The target is a DUF1488 family protein from Sphingomonas gei, possibly a single domain of it, and the binder is a nanobody (VHH).

Target sequence: MTADQLEIDTRSVFDNIDARQVEFEAEVDGDDYQFAVQYSVLEALTGEAPDGDAEIKFNQMIDAVKDASLAALSRDSDREIIVVSENDLDQ

Starting nanobody: QVQLQESGGGLVQAGGSLRLSCAASAALDDLRVVGWYRQAPGKERAAAAAARRDGGTQAADSVKGRFTISRDNAKNTVYLQMNSLKPEDTAVYYCAAIPVNSLGDVYWGQGTQVTVSS

This is the structural model for those sequences.
């Protein structure tokens, strides 16, 4: 799968500050999934932990976020929410 | 293409208040996030506060309780109310926005100077 196969609903993007993750809904191969990108992913990509700016960091690094999200989905698609962690970051 | 224009900066004594304005060329309901960053001399640009389309707000730890972000949809304007200002709040303050339909794009204003004297 490639980053262009993940169709993010841009209106669904939500910074869940208490859970320290950015959440979104996306379609992959006609199926809808809920994703949660941990702040640690955004920190690894940008070099700085989110502090009131997680959605900006998410937007700036969107291609890498999409790739990690597809990797997380491939790893475990049975969850209600697909959690994207640093382990899902590849080159 | 979203244009952002900051205003309201200036010189203020420590303990004072300022309100910054960010006028957007798009309706605020078309922006997923509008936020404020600041850059002090010799430092990297850092987040100050942000407002989401759903009404949620966040302030950076260094300004929590002192800075409040709000919006006026009729004027397409976002405000940063800055209270209890300290000399370390001296910086250029930038407005930033993300359109609701956009991935990848972040739009920035030109900045407004805030100087807090002791």
């Amino acid at each position: 799968m490639t980053a262009d196969q993940l169709e993010i609903d841009t209106r669904s993007v939500f910074d869940n500050i208490d859970a320290r993750q950015v959440e979104f809904e996306a379609e992959v191969d006609g199926d809808d999934y809920q994703f949660a990108v941990q702040y640690s992913v955004l920190e690894a990509l940008t070099g700085e932990a989110p502090d009131g700016d997680a959605e900006i960091k998410f937007n700036q690094m969107i291609d890498a976020v999409k790739d990690a999200s597809l990797a997380a989905l491939s790893r475990d698609s049975d969850r209600e929410i697909i959690v994207v962690s640093e382990n899902d970051l590849d080159q | 293409q979203v244009q952002l224009q900051e205003s309201g900066g200036g010189l203020v004594q420590a303990g004072g208040s300022l309100r910054l304005s960010c006028a957007a060329s798009a309706a605020l309901d078309d922006l997923r996030v509008v936020g404020w960053y600041r850059q002090a001399p010799g430092k990297e640009r850092a987040a100050a506060a942000a407002a989401r389309r759903d009404g949620g707000t966040q302030a950076a730890d260094s300004v929590k309780g002192r800075f409040t972000i709000s919006r006026d949809n009729a004027k397409n304007t976002v405000y940063l109310q800055m209270n209890s200002l300290k000399p370390e709040d001296t910086a250029v303050y930038y407005c930033a926005a993300i359109p609701v339909n956009s991935l990848g794009d972040v739009y920035w204003g030109q900045g407004t100077q805030v100087t807090v004297s002791s």

The site takes in the target's residues from I8 to I17 and a largely helical stretch from T46 to I62. Numbering runs sequentially along each chain, with no antibody scheme. All structures here are computed, so every effect on binding is a prediction, not a measurement. Each mutant is made from the baseline, the best design so far, and compared with it.

## Mutant 1

Binder Q58, in CDR2, rests against target I17 and G52. What does Q58A do?

Prediction: It is neutral, and the baseline stands. Alanine keeps the G52 contact but loses I17, which suggests that touching I17 adds little.

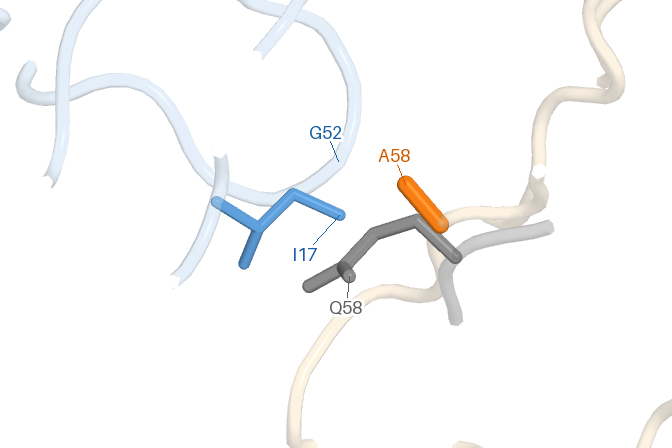
Q58A beside target I17 and G52, with the old side chain gray, the new one orange and target residues blue. Here and below, any dashes link polar atoms that lie close in one sampled model; only those that persist from model to model count as bonds in the text.

## Mutant 2

Binder R32, in CDR1, touches target V13, forms a salt bridge with E55 and hydrogen-bonds to N59. In CDR3, I98 lies against target E55, I56 and N59, while V100 meets T10 and R11. How does R32Q/I98Y/V100H fare?

Prediction: It is a poorer predicted binder, with no reliable pose. Losing the positive charge or crowding position 98 could be responsible, but the substitutions cannot be separated.

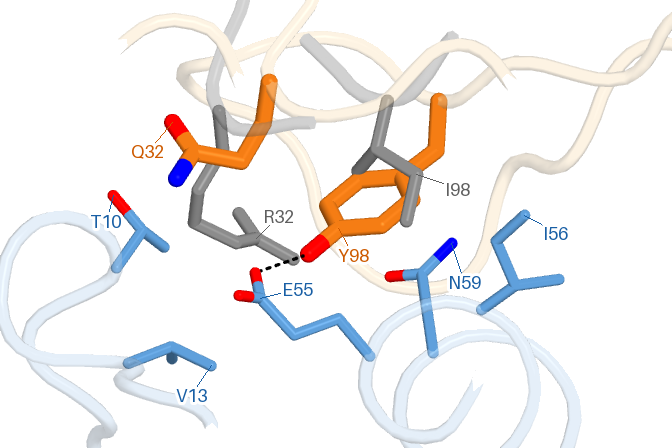
I98Y and R32Q with target T10, V13, E55, I56 and N59.

## Mutant 3

What about R32P alone, at the residue that pairs with target E55?

Prediction: It is strongly deleterious, and no dependable pose emerges. Proline cannot form the salt bridge and restricts the backbone, either of which may unsettle CDR1.

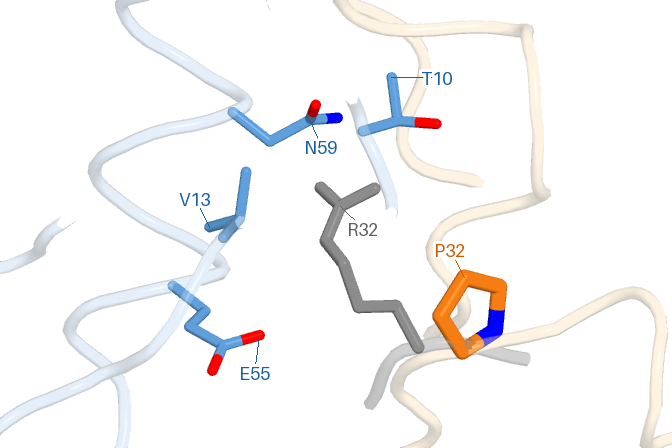
R32P with target T10, V13, E55 and N59.

## Mutant 4

In CDR3, L103 sits against target I8, T10 and I62, and the backbone of D105 hydrogen-bonds to target N59. What follows from L103V/D105E?

Prediction: The pair is beneficial and becomes the baseline. V103 keeps leucine's partners, E105 only grazes N59, and the binder's other hydrogen bonds to N59 rearrange. Compact valine may fit the hydrophobic patch better, though the contacts offer no clear explanation.

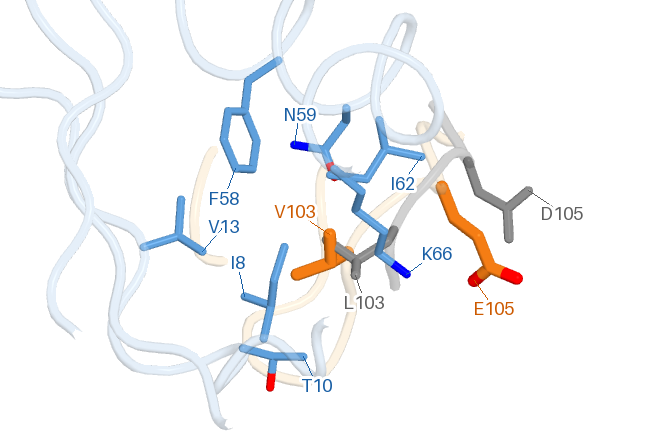
L103V and D105E with target I8, T10, F58, N59 and I62.

## Mutant 5

Binder V100 leans on target R11, and its CDR3 neighbor N101 brushes T10. What is the effect of V100D/N101Q?

Prediction: It is deleterious. D100 makes a backbone hydrogen bond to T10 but no salt bridge with R11, and Q101 stays marginal. The new bond may not repay the lost packing.

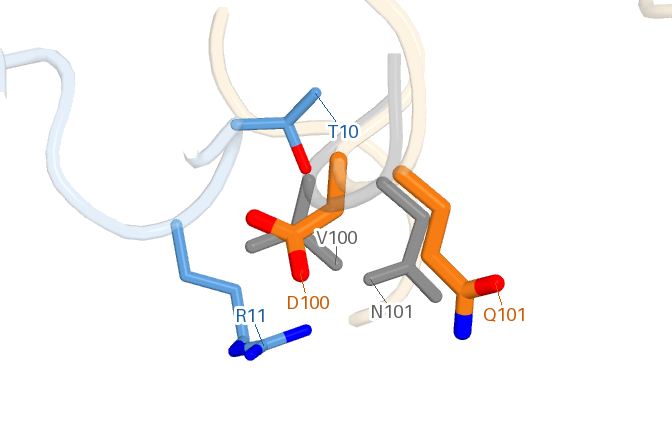
V100D and N101Q near target T10 and R11.

## Mutant 6

Binder E105 scarcely reaches target N59. Does E105Y matter?

Prediction: This mutant is a poorer predicted binder. Tyrosine is just as peripheral, so the contacts leave the decline unexplained.

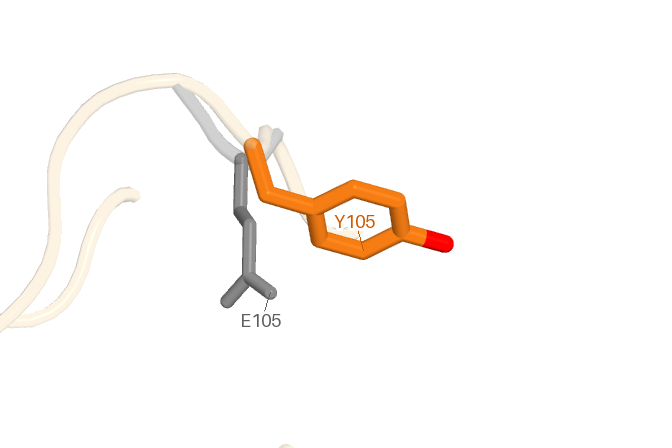
E105Y, with no target residue near enough to draw.

## Mutant 7

Binder R32 now engages target T10, V13 and E55. In CDR2, A50 grazes target G52, and Q58 rests on I17 and G52. How does R32K/A50T/Q58R compare?

Prediction: It is a much better predicted binder and takes over as the baseline. K32 keeps the E55 salt bridge and hydrogen-bonds to the V13 backbone. T50 bonds to the G52 backbone and touches D53, while R58 forms a salt bridge with D51. Added hydrogen bonding and positive charge plausibly suit this acidic loop, but no substitution can claim the gain alone.

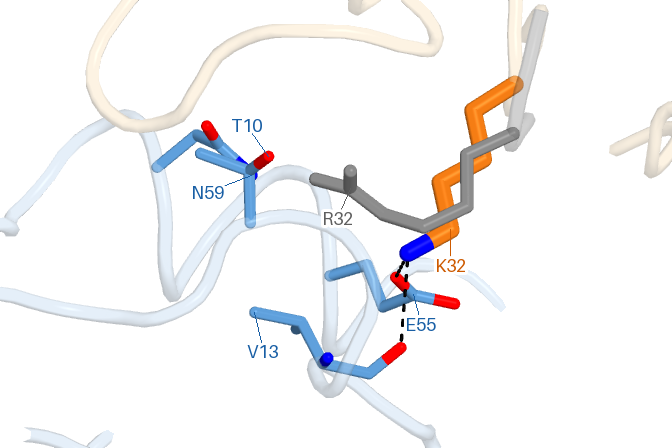
R32K with target T10, V13, E55 and N59.

## Mutant 8

Binder K32 holds target V13 and E55, V100 now has no steady partner, and E105 brushes N59. What comes of K32R/V100L/E105D?

Prediction: The combination is deleterious. Arginine retains the salt bridge but bonds to the backbone of T10 instead of V13, and L100 hardly reaches T10. D105 gains a backbone bond to N59 as binder G104 loses one. Lysine may fit better, though any of these changes could contribute.

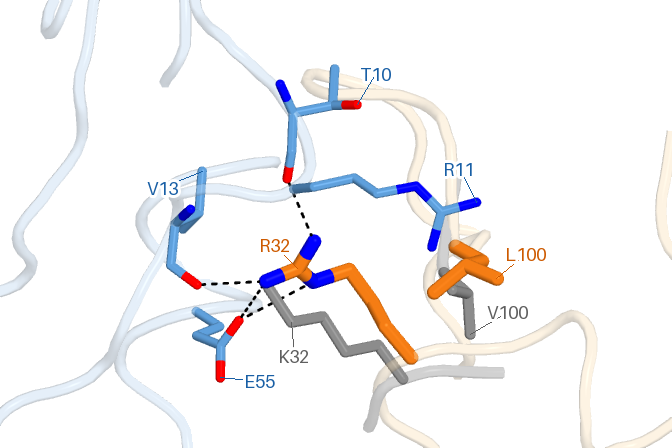
K32R and V100L with target T10, R11, V13 and E55.

## Mutant 9

Binder T50 contacts target G52 and D53, while V106, in CDR3, lies on target N59 and Q60. What does T50A/V106I do?

Prediction: It is strongly deleterious. I106 adds contact with I56, but alanine cannot make threonine's hydrogen bond, and K32 loses its bond to V13. The acidic binder residues E44 and D61 also sit near target E48 and D51. Lost hydrogen bonds and charge repulsion may outweigh the extra packing.

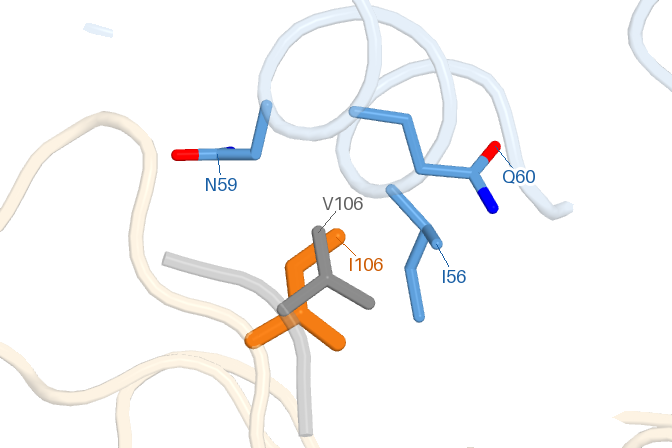
V106I with target I56, N59 and Q60.

## Mutant 10

Binder K32 pairs with target E55, and the backbone of G104, in CDR3, bonds to target N59. How is K32Y/G104T received?

Prediction: It is a far poorer predicted binder, without a trustworthy pose. Like the other uncharged replacements at 32, tyrosine forfeits the salt bridge, a likely cause, although G104T may share the blame.

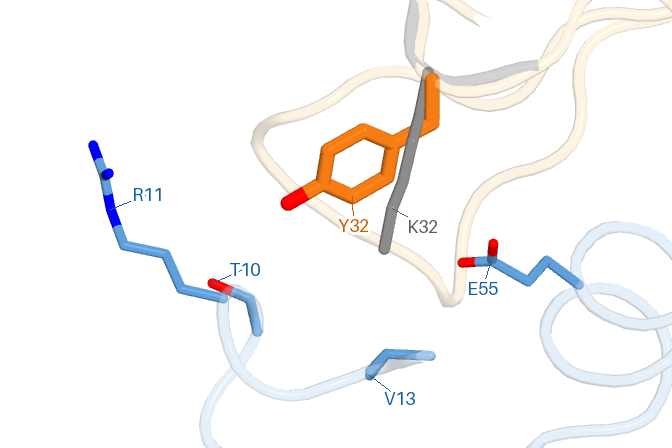
K32Y laid onto the earlier design's pose, with target T10, R11, V13 and E55.

## Mutant 11

Binder V103 nestles against target I8, T10 and I62. What happens with V103G?

Prediction: The substitution is highly deleterious, leaving the pose uncertain. Glycine has no side chain to cover this patch and may also loosen CDR3, so valine looks like an anchor.

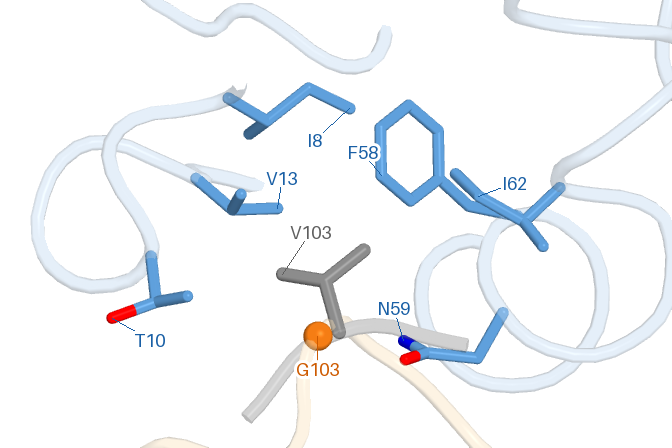
V103G laid onto the earlier design's pose, with target I8, T10, F58 and I62.

## Mutant 12

Binder G35, in CDR1, makes no lasting contact with the target. What does G35V change?

Prediction: It is beneficial and is carried forward as the baseline. Valine packs against target D53 and I56, probably filling space that glycine leaves empty. The gain comes even though binder V33, T50 and R58 give up some packing.

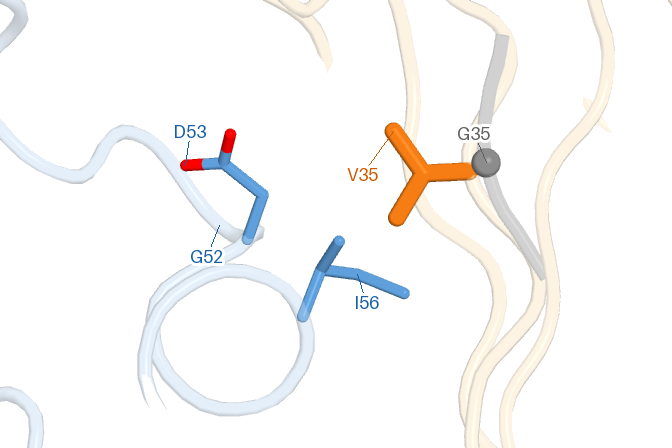
G35V with target G52, D53 and I56.

## Mutant 13

Binder R58 forms a salt bridge with target D51, and V106 covers target I56, N59 and Q60. Where does R58Y/V106G stand?

Prediction: It is a poorer predicted binder. Y58 hydrogen-bonds to D51 and touches I17 and G52, but G106 has no steady contact, and V103 slips off target I8 and F58. Either the lost charge pair or the weaker CDR3 packing could account for this.

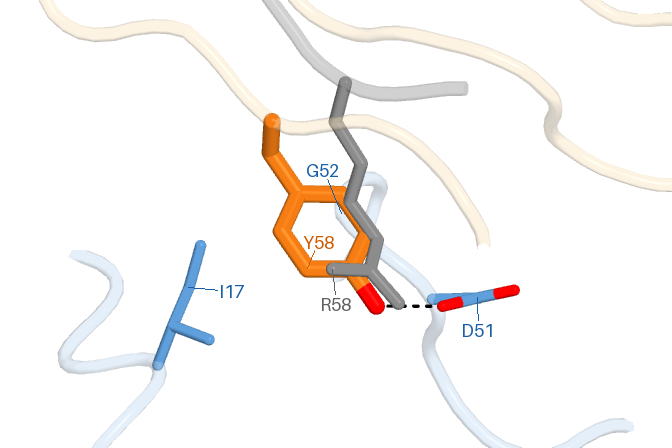
R58Y with target I17, D51 and G52.

## Mutant 14

In CDR3, A97 grazes target I56, I98 lies against E55, I56 and N59, and E105 brushes N59. What is expected of A97V/I98V/E105Y?

Prediction: It is neutral, so the baseline is retained. V98 still meets I56 and N59, perhaps enough to stand in for isoleucine, while V97 and Y105 remain marginal. E105Y is deleterious alone in an earlier baseline, so its cost may be offset here or depend on context.

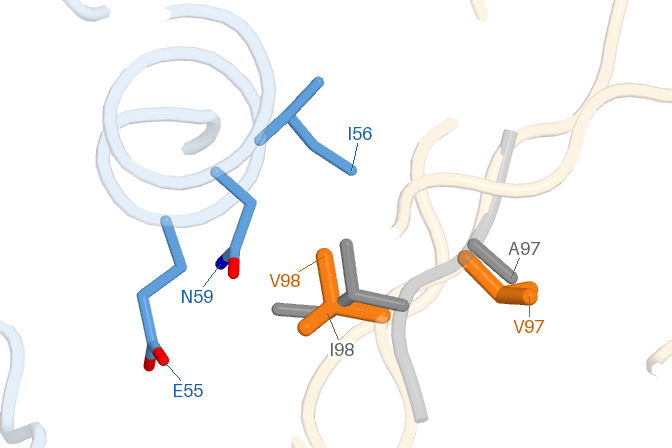
I98V and A97V with target E55, I56 and N59.

## Mutant 15

Binder T50 and G104 hydrogen-bond to target G52 and N59, respectively. How does T50V/G104E turn out?

Prediction: It is about as good a predicted binder as the baseline, which stays. Both bonds disappear, but V50 still touches G52, and salt bridges link E104 to target K66 and binder R52 to target E55. The backbones of binder S102 and E105 now bond to N59. These gains may balance the losses.

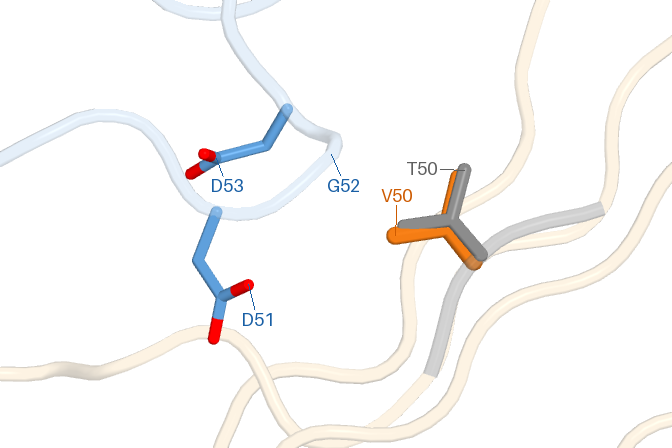
T50V with target D51, G52 and D53.

## Mutant 16

Binder K32 engages target V13 and E55, V35 packs against D53 and I56, and V103 meets I8, T10, F58 and I62. What results from K32R/V35G/V103I?

Prediction: It is strongly deleterious. R32 again trades the V13 bond for T10, G35 loses its contacts, and I103 misses F58. Undoing the beneficial G35V probably explains part of the drop.

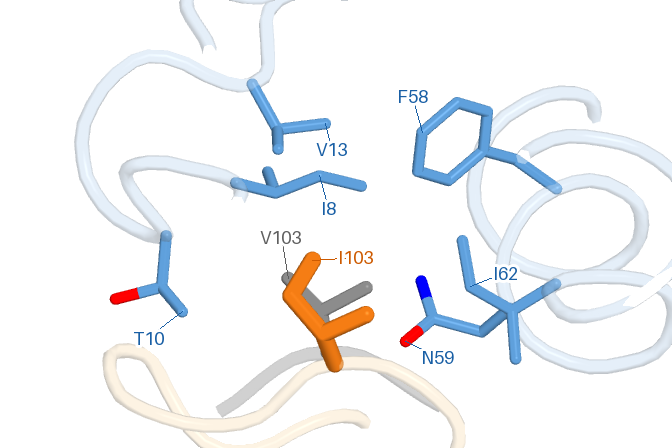
V103I with target I8, T10, F58 and I62.

## What the target wants

The best design is mutant 12, which carries R32K/G35V/A50T/Q58R/L103V/D105E and is a far better predicted binder than the start.

Final sequence: QVQLQESGGGLVQAGGSLRLSCAASAALDDLKVVVWYRQAPGKERAAAATARRDGGTRAADSVKGRFTISRDNAKNTVYLQMNSLKPEDTAVYYCAAIPVNSVGEVYWGQGTQVTVSS

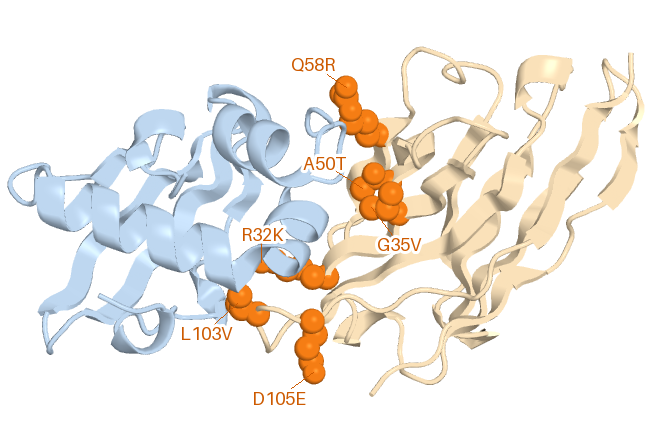
The final complex, with the target pale blue, the binder pale orange and side chains that differ from the start as orange spheres.

The predictions favor a hydrophobic center with positive charges around it. Binder V103 covers target I8, T10, F58 and I62, while V35, framework Y37, I98 and V106 gather around target I56. Compact, branched side chains suit 35, 98, 103 and 106, with the clearest evidence at 35 and 103.

Position 32 appears to need a positive charge for target E55, preferably lysine. The best design also pairs R58 with target D51 and bonds T50 to the backbone of target G52, though neither substitution is tested alone and valine at 50 is tolerated alongside G104E.

The predictions argue against proline or other uncharged residues at 32, against glycine at 35 and 103, and more tentatively against glycine at 106 and a return to alanine at 50.